The target is CheW from Campylobacterota, a chemotaxis protein that couples chemoreceptors to the kinase CheA. The site is a largely nonpolar patch of strand, loop and helix, bordered by charged side chains.

Target sequence: MENNRDKAVSSSKITEFMTFELGAMKYAIELPKIKEILTYPDNITTLPNTSKWVKGLINSRGEVVPILDIRIKFNTGPAVYDENTSIITVITEDKRMIGIVVDLVDDVQKLDTSMLAQVAEMGSAIPPKYLKGYVRLDNNQMLVIMDIERVVDKEELQD

Starting design, a 68-residue helical minibinder: MDFEELEKMSKEELIEYYREQGIEVSEDIDYEKLLKIIKGKKDILSQVFYFFGPKAFLSALKEWYEEQ

Folding the sequences together gives this model.
Amino acid sequence: MENNRDKAVSSSKITEFMTFELGAMKYAIELPKIKEILTYPDNITTLPNTSKWVKGLINSRGEVVPILDIRIKFNTGPAVYDENTSIITVITEDKRMIGIVVDLVDDVQKLDTSMLAQVAEMGSAIPPKYLKGYVRLDNNQMLVIMDIERVVDKEELQD
Amino acid sequence: MDFEELEKMSKEELIEYYREQGIEVSEDIDYEKLLKIIKGKKDILSQVFYFFGPKAFLSALKEWYEEQ
């Protein structure tokens, strides 16, 4: 019994991903990195003289969360704020709680990360250094896996 | 540097800090007005510093100074 497991050292890993949309493409982030999903609020505390993608701050259950519109950062499409517009709040490895604005949050997908293909020339508006790879779904849709740690790295937030 | 150290800066130290961050500021700046803004907006300015760093903090402070 143990011998079979020893031979399968590099086994597949099933991970849950929250899927969302930016422009014409579907993206995903590992679910364990996500704290919550919020509807885009009416009252963000704006900050003067910040980068265009920095929308401001909100208070989420006693915690201050910066809100960053990644559609603006990557120019994926018009940054329309409507009833579908959502904030995905993530917790980074360095323990910052950060909200990213997306067009629409879809659902959770269970993916085998061994299925990830390299992001050489995908046609995504997001540069490859911010991506972990992509997966082709059963319905022939492409799902692009975002490297959220790179997207909201401290250097990315500094001007 | 952390926010508590920044709150204790003299006028001259604050002007030099602005210059280190590449932000233009007059040596005739009203230091007491700046301190009032820092004190009155301490919560938001400390969070700006934490998430976005000293340059963003100084830029926000300058903008609010110029609005008053």

On the binder's third helix, Gln47 meets target Val64, Val48 meets target Leu47, and Tyr50 lies against target Arg96. Binder Phe51 covers target Pro66, Arg96 and Ile98, and binder Phe52 sits among target Leu47, Val54, Pro66, Leu68 and Leu157. From the fourth helix, Ala60 and Glu63 reach target Pro48.

All structures and outcomes here are computed, and none is confirmed by experiment. Each round makes replacements in the working design, the best binder so far.

Round 1 puts phenylalanine in place of Gln47, and predicted affinity falls far below that of the starting design. Glutamine rests on target Val64, whereas the variant has no reliable placement on CheW. A rigid ring may be too bulky here, and the replacement is dropped.

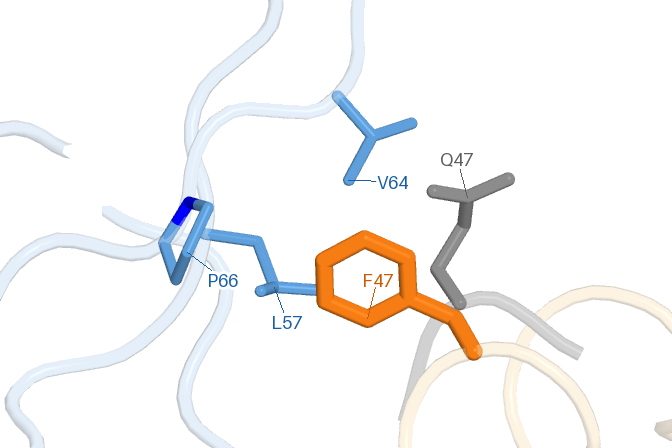
Phenylalanine in place of Gln47 near target Leu57, Val64 and Pro66, with the old side chain gray, the new one orange and the target's residues blue. In every panel, a dashed line is a polar contact in that particular model; the description keeps to bonds found in a majority of the models.

Round 2 brings asparagine in place of Phe52, tyrosine in place of Lys55, leucine in place of Ala60 and arginine in place of Glu63. The modelled hold is far looser than the working design's, and the binder's position becomes uncertain. A small polar amide probably cannot stand in for a ring among nonpolar side chains, though both residues touching target Pro48 also change.

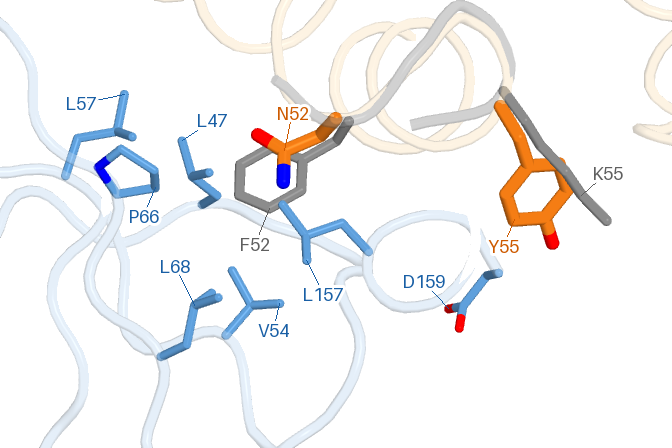
Asparagine in place of Phe52 and tyrosine in place of Lys55, overlaid on the earlier pose, with target Leu47, Val54, Pro66 and Leu157.

The round 3 variant has aspartate in place of Glu5, methionine in place of Tyr18, threonine in place of Val48 and arginine in place of Phe51; computed affinity is greatly decreased. No dependable complex emerges. The first two positions have no stable contact to lose, so the likelier cause is added polarity against target Leu47 and positive charge beside target Arg96.

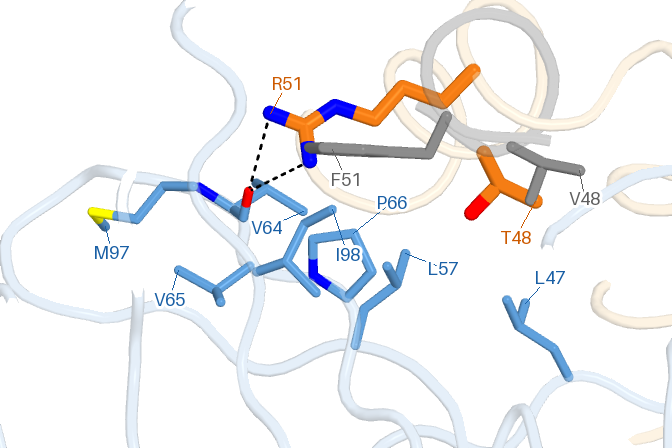
Arginine in place of Phe51 and threonine in place of Val48, with target Leu47, Pro66 and Ile98.

With histidine in place of Phe51 and lysine in place of Glu63 in round 4, predicted affinity stays about level. Histidine keeps target Pro66 and Arg96 but loses Ile98, and lysine meets target Pro48 as glutamate does. A smaller ring and a reversed charge seem tolerable together, but neither is kept.

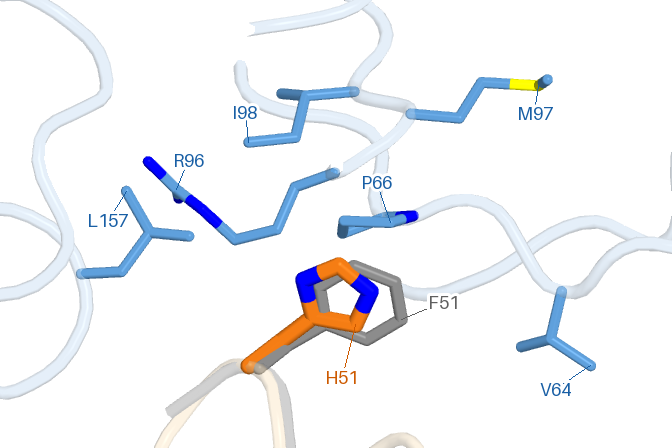
Histidine in place of Phe51, with target Pro66, Arg96 and Ile98.

Round 5 tries leucine in place of Phe51 and arginine in place of Phe52. The expected hold is much looser, with no settled binding geometry. Both rings over target Pro66 are gone, and burying arginine's charge among the target's leucines would probably be costly.

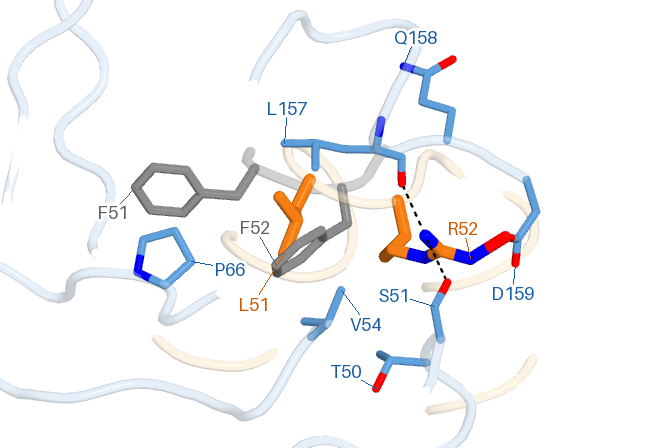
Arginine in place of Phe52 and leucine in place of Phe51, with target Val54, Pro66 and Leu157.

Round 6 pairs valine in place of Phe52 with tyrosine in place of Trp64; predicted affinity is sharply decreased. The variant cannot be placed with confidence. Binder Trp64 has no steady partner on the target, which points to valine being too short to span the five residues that phenylalanine touches.

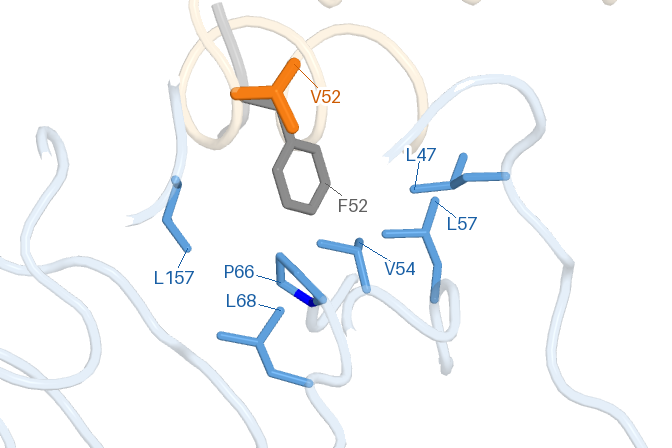
Valine in place of Phe52, with target Val54, Pro66, Leu68 and Leu157.

For tyrosine in place of Phe52, alone in round 7, computed affinity falls steeply. One added hydroxyl is enough to leave the complex undefined. The pocket around target Val54, Leu68 and Leu157 presumably lacks the room or the hydrogen-bond partner that this group needs.

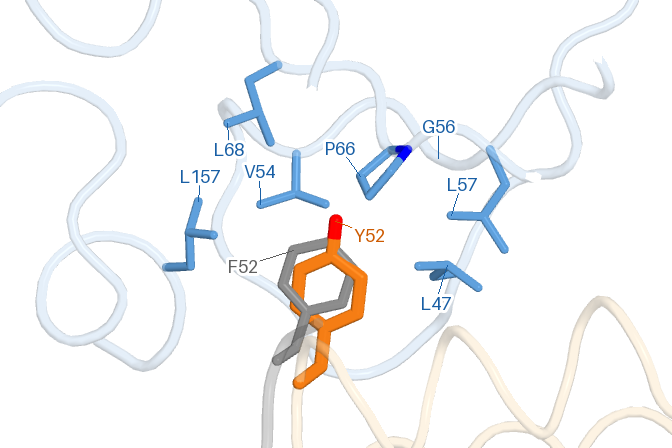
Tyrosine in place of Phe52, with target Val54, Gly56, Leu68 and Leu157.

Round 8 introduces histidine in place of Tyr50 and glutamate in place of Phe52. The modelled hold is far looser, and no convincing arrangement appears. A carboxylate would give up its water for little return in the nonpolar pocket, although changing the ring against target Arg96 may contribute.

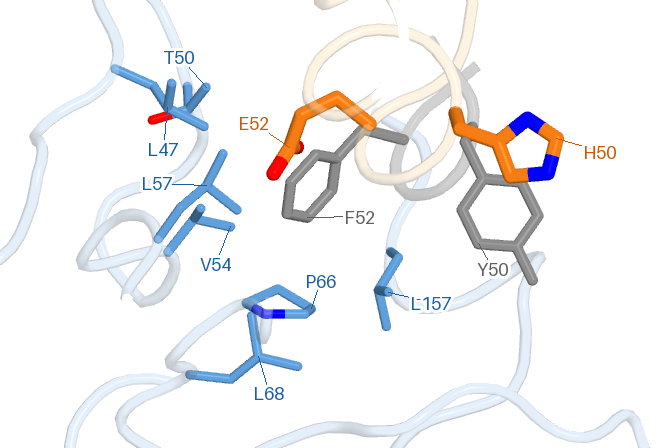
Glutamate in place of Phe52 and histidine in place of Tyr50, overlaid on the earlier pose, with target Val54, Leu68 and Leu157.

The round 9 variant carries leucine in place of Phe52 and tyrosine in place of Trp64; expected affinity is greatly decreased. Its position on CheW is again unresolved. Leucine is nonpolar, so the pocket may also need phenylalanine's size and flat shape, though the second replacement prevents a clean reading. The starting design remains the working design.

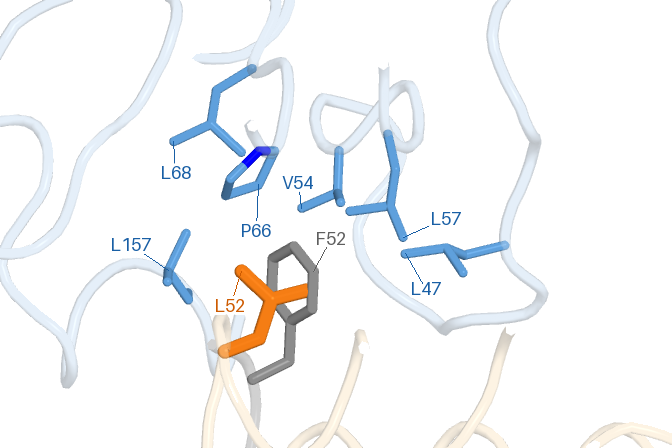
Leucine in place of Phe52, with target Leu47, Val54, Leu68 and Leu157.

With threonine in place of Gln47 and tryptophan in place of Phe51 in round 10, predicted affinity rises greatly. Threonine keeps target Val64 and adds Pro66. Tryptophan retains target Pro66, Arg96 and Ile98 and extends to Lys154 and Leu157, while binder Tyr50 gains a hydrogen bond to target Asp94. The larger ring plausibly bridges the target's strands and helix, and the compact threonine may allow closer seating. Their shares cannot be separated, and both enter the working design.

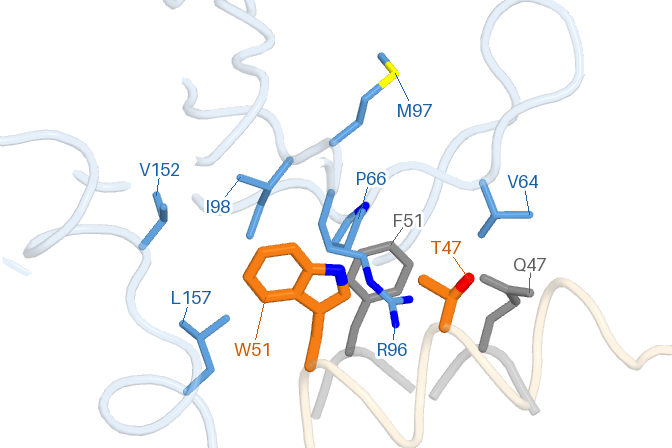
Tryptophan in place of Phe51 and threonine in place of Gln47, with target Val64, Pro66, Arg96, Ile98 and Leu157.

Round 11 sets alanine in place of Asp43, phenylalanine in place of Tyr50, glutamate in place of Lys55 and glutamate in place of Ser59. The computed hold is looser than the new working design's, so none is kept. Phenylalanine still lies against target Arg96 and Lys154 but cannot hydrogen-bond to Asp94, a plausible source of the loss. However, binder Glu59 also loses target Pro48 while keeping the bond to Asn49, and binder Glu55 gives up a faint contact with that asparagine. Position 43 grazes target Val64 either way.

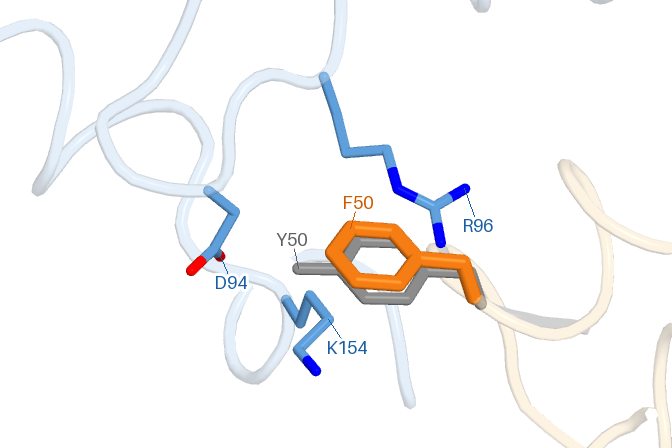
Phenylalanine in place of Tyr50, with target Asp94, Arg96 and Lys154.

Round 12 has methionine in place of Phe49; predicted affinity roughly matches the working design's. Either side chain only brushes target Gln158, which suggests little is at stake, and phenylalanine stays.

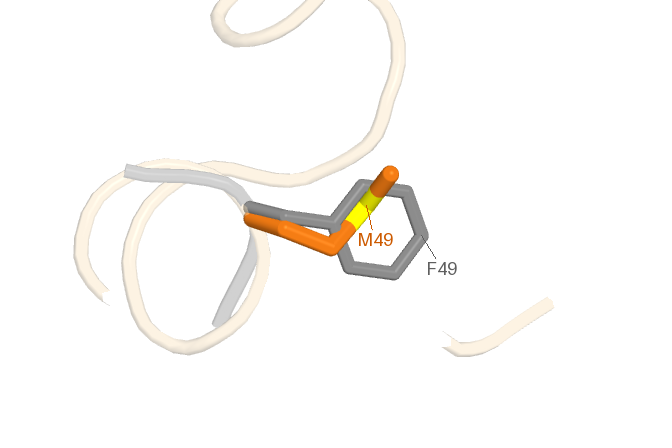
Methionine in place of Phe49, with no target residue near enough to draw.

For glutamate in place of Ile44 in round 13, modelled affinity rises. Isoleucine touches only target Val64, whereas glutamate reaches Leu57 too, and binder Val48 also picks up that leucine. No salt bridge appears, so the gain may come from packing by glutamate's methylene groups while its charge stays in water. The replacement is carried forward.

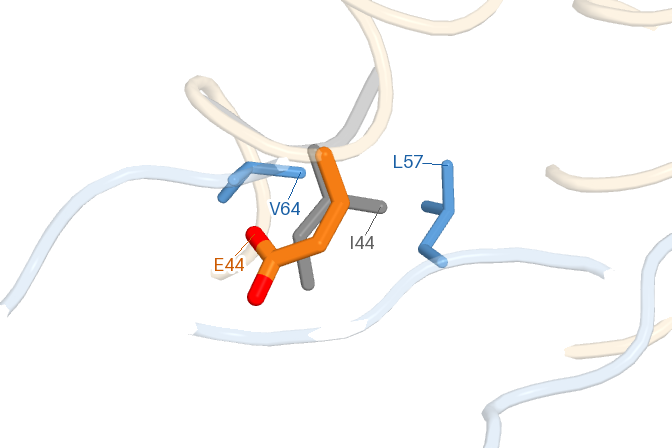
Glutamate in place of Ile44, with target Leu57 and Val64.

Round 14 puts valine in place of Ile37. The expected hold is neither clearly tighter nor looser. Neither residue contacts CheW consistently, and a new contact between binder Trp64 and target Leu47 brings no evident benefit. Isoleucine stays.

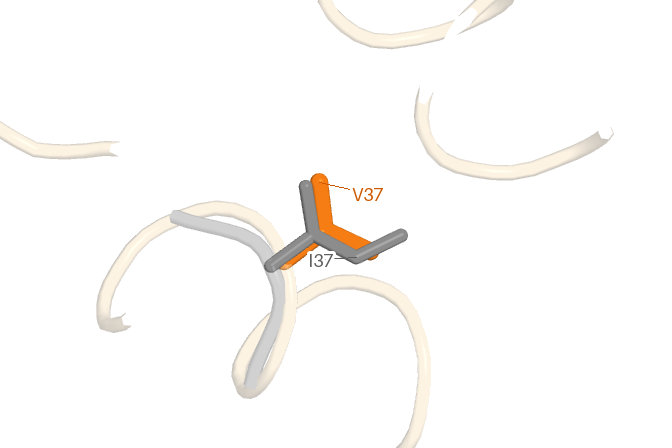
Valine in place of Ile37, with no target residue near enough to draw.

Round 15 combines isoleucine in place of Val48, alanine in place of Phe57, tyrosine in place of Glu63 and glutamine in place of Glu67; predicted affinity is increased. Isoleucine keeps target Leu47 and Leu57, tyrosine keeps target Pro48, and the other two positions have no lasting target contact. Meanwhile, binder Phe52 loses a contact with target Thr50, and binder Ser59 loses target Pro48 and its hydrogen bond to Asn49. The contacts alone do not explain the gain, though a ring against proline and an extra carbon between leucines could improve packing. All four join the working design.

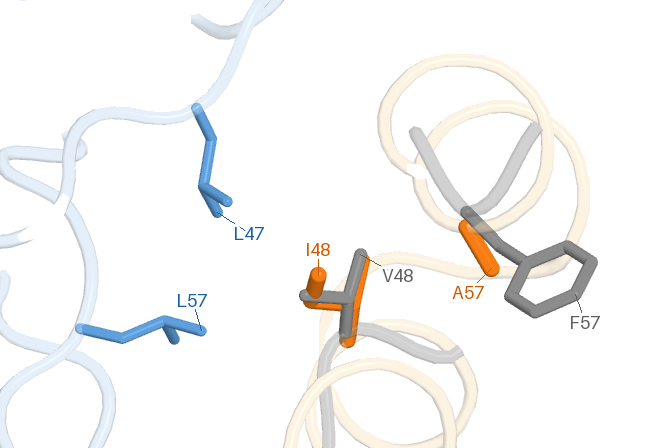
Isoleucine in place of Val48 and alanine in place of Phe57, with target Leu47 and Leu57.

In round 16, with leucine in place of Ile38, arginine in place of Lys42, alanine in place of Ile48 and phenylalanine in place of Tyr63, computed affinity stays about level. The first two lie off the interface, and phenylalanine still meets target Pro48. Alanine keeps target Leu47 but loses Leu57, and binder Trp51 loses a backbone hydrogen bond to target Gln158. Bulk at position 48 thus seems dispensable, unless the other replacements compensate. None is adopted.

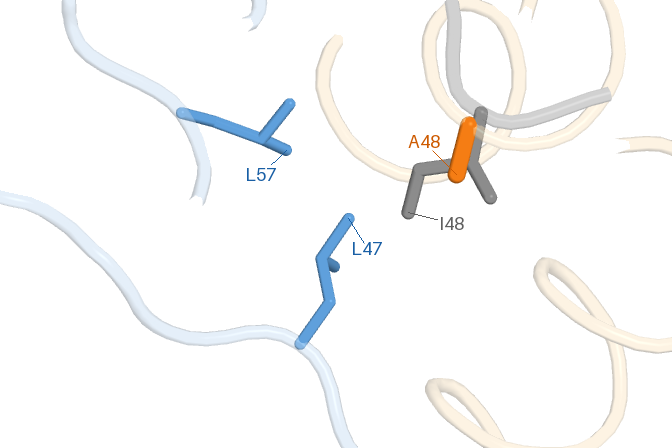
Alanine in place of Ile48, with target Leu47 and Leu57.

Round 17 brings aspartate in place of Tyr50 and tyrosine in place of Trp51. The predicted hold is far looser. Aspartate merely grazes target Lys154, giving up the packing on Arg96 and the hydrogen bonds to Asp94 and Gln158, and its charge may repel Asp94. The new tyrosine gains a hydrogen bond to the backbone of target Met97 but loses Lys154 and Gln158. Together they appear to release the target's helix, and both are discarded.

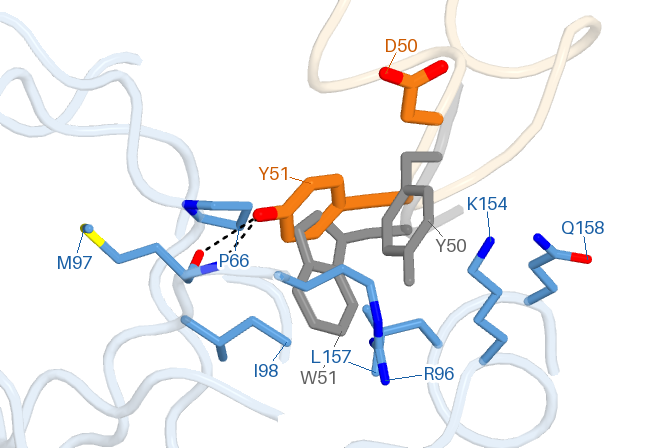
Tyrosine in place of Trp51 and aspartate in place of Tyr50, with target Arg96, Met97, Lys154 and Gln158.

The round 18 variant has arginine in place of Lys42, valine in place of Thr47, leucine in place of Lys62 and phenylalanine in place of Tyr63; modelled affinity about matches that of the working design, which stands. Valine covers target Val64 and Pro66 as threonine does, and phenylalanine keeps target Pro48, suggesting that shape matters more than a hydroxyl at both positions. The other two make no regular contact with CheW.

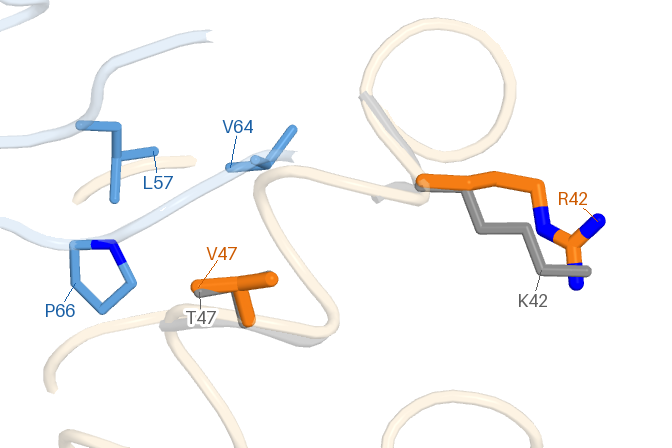
Valine in place of Thr47 and arginine in place of Lys42, with target Leu57, Val64 and Pro66.

The best design overall comes from round 15: MDFEELEKMSKEELIEYYREQGIEVSEDIDYEKLLKIIKGKKDELSTIFYWFGPKAALSALKYWYEQQ

It differs from the start by Glu44, Thr47, Ile48, Trp51, Ala57, Tyr63 and Gln67. Its interface is confidently modelled, and its predicted affinity is far higher.

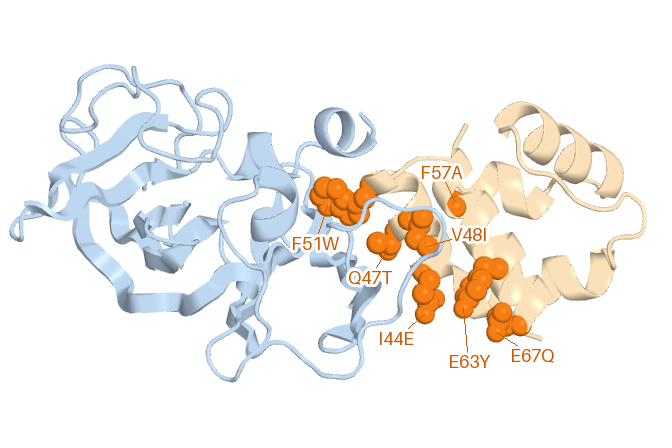
The whole final complex, with the target pale blue, the binder pale orange and side chains that differ from the start as orange spheres.

Against this target, the predictions favor three adjacent aromatic residues on the binder's third helix. Phe52 fills the pocket formed by target Val54, Pro66, Leu68 and Leu157, and every variant without it fares far worse, although only tyrosine is tested alone. Trp51 spans from target Pro66 and Ile98 to the helix, and Tyr50 offers its hydroxyl to target Asp94.

Around that core, they favor a compact branched residue, threonine or valine, at binder position 47 and glutamate at 44. A nonpolar side chain suits position 48, with some freedom in size, and tyrosine or phenylalanine at 63 suits target Pro48. They argue against phenylalanine at 47, against combinations that put charge at 50, 51 or 52, and against even conservative replacement of Phe52.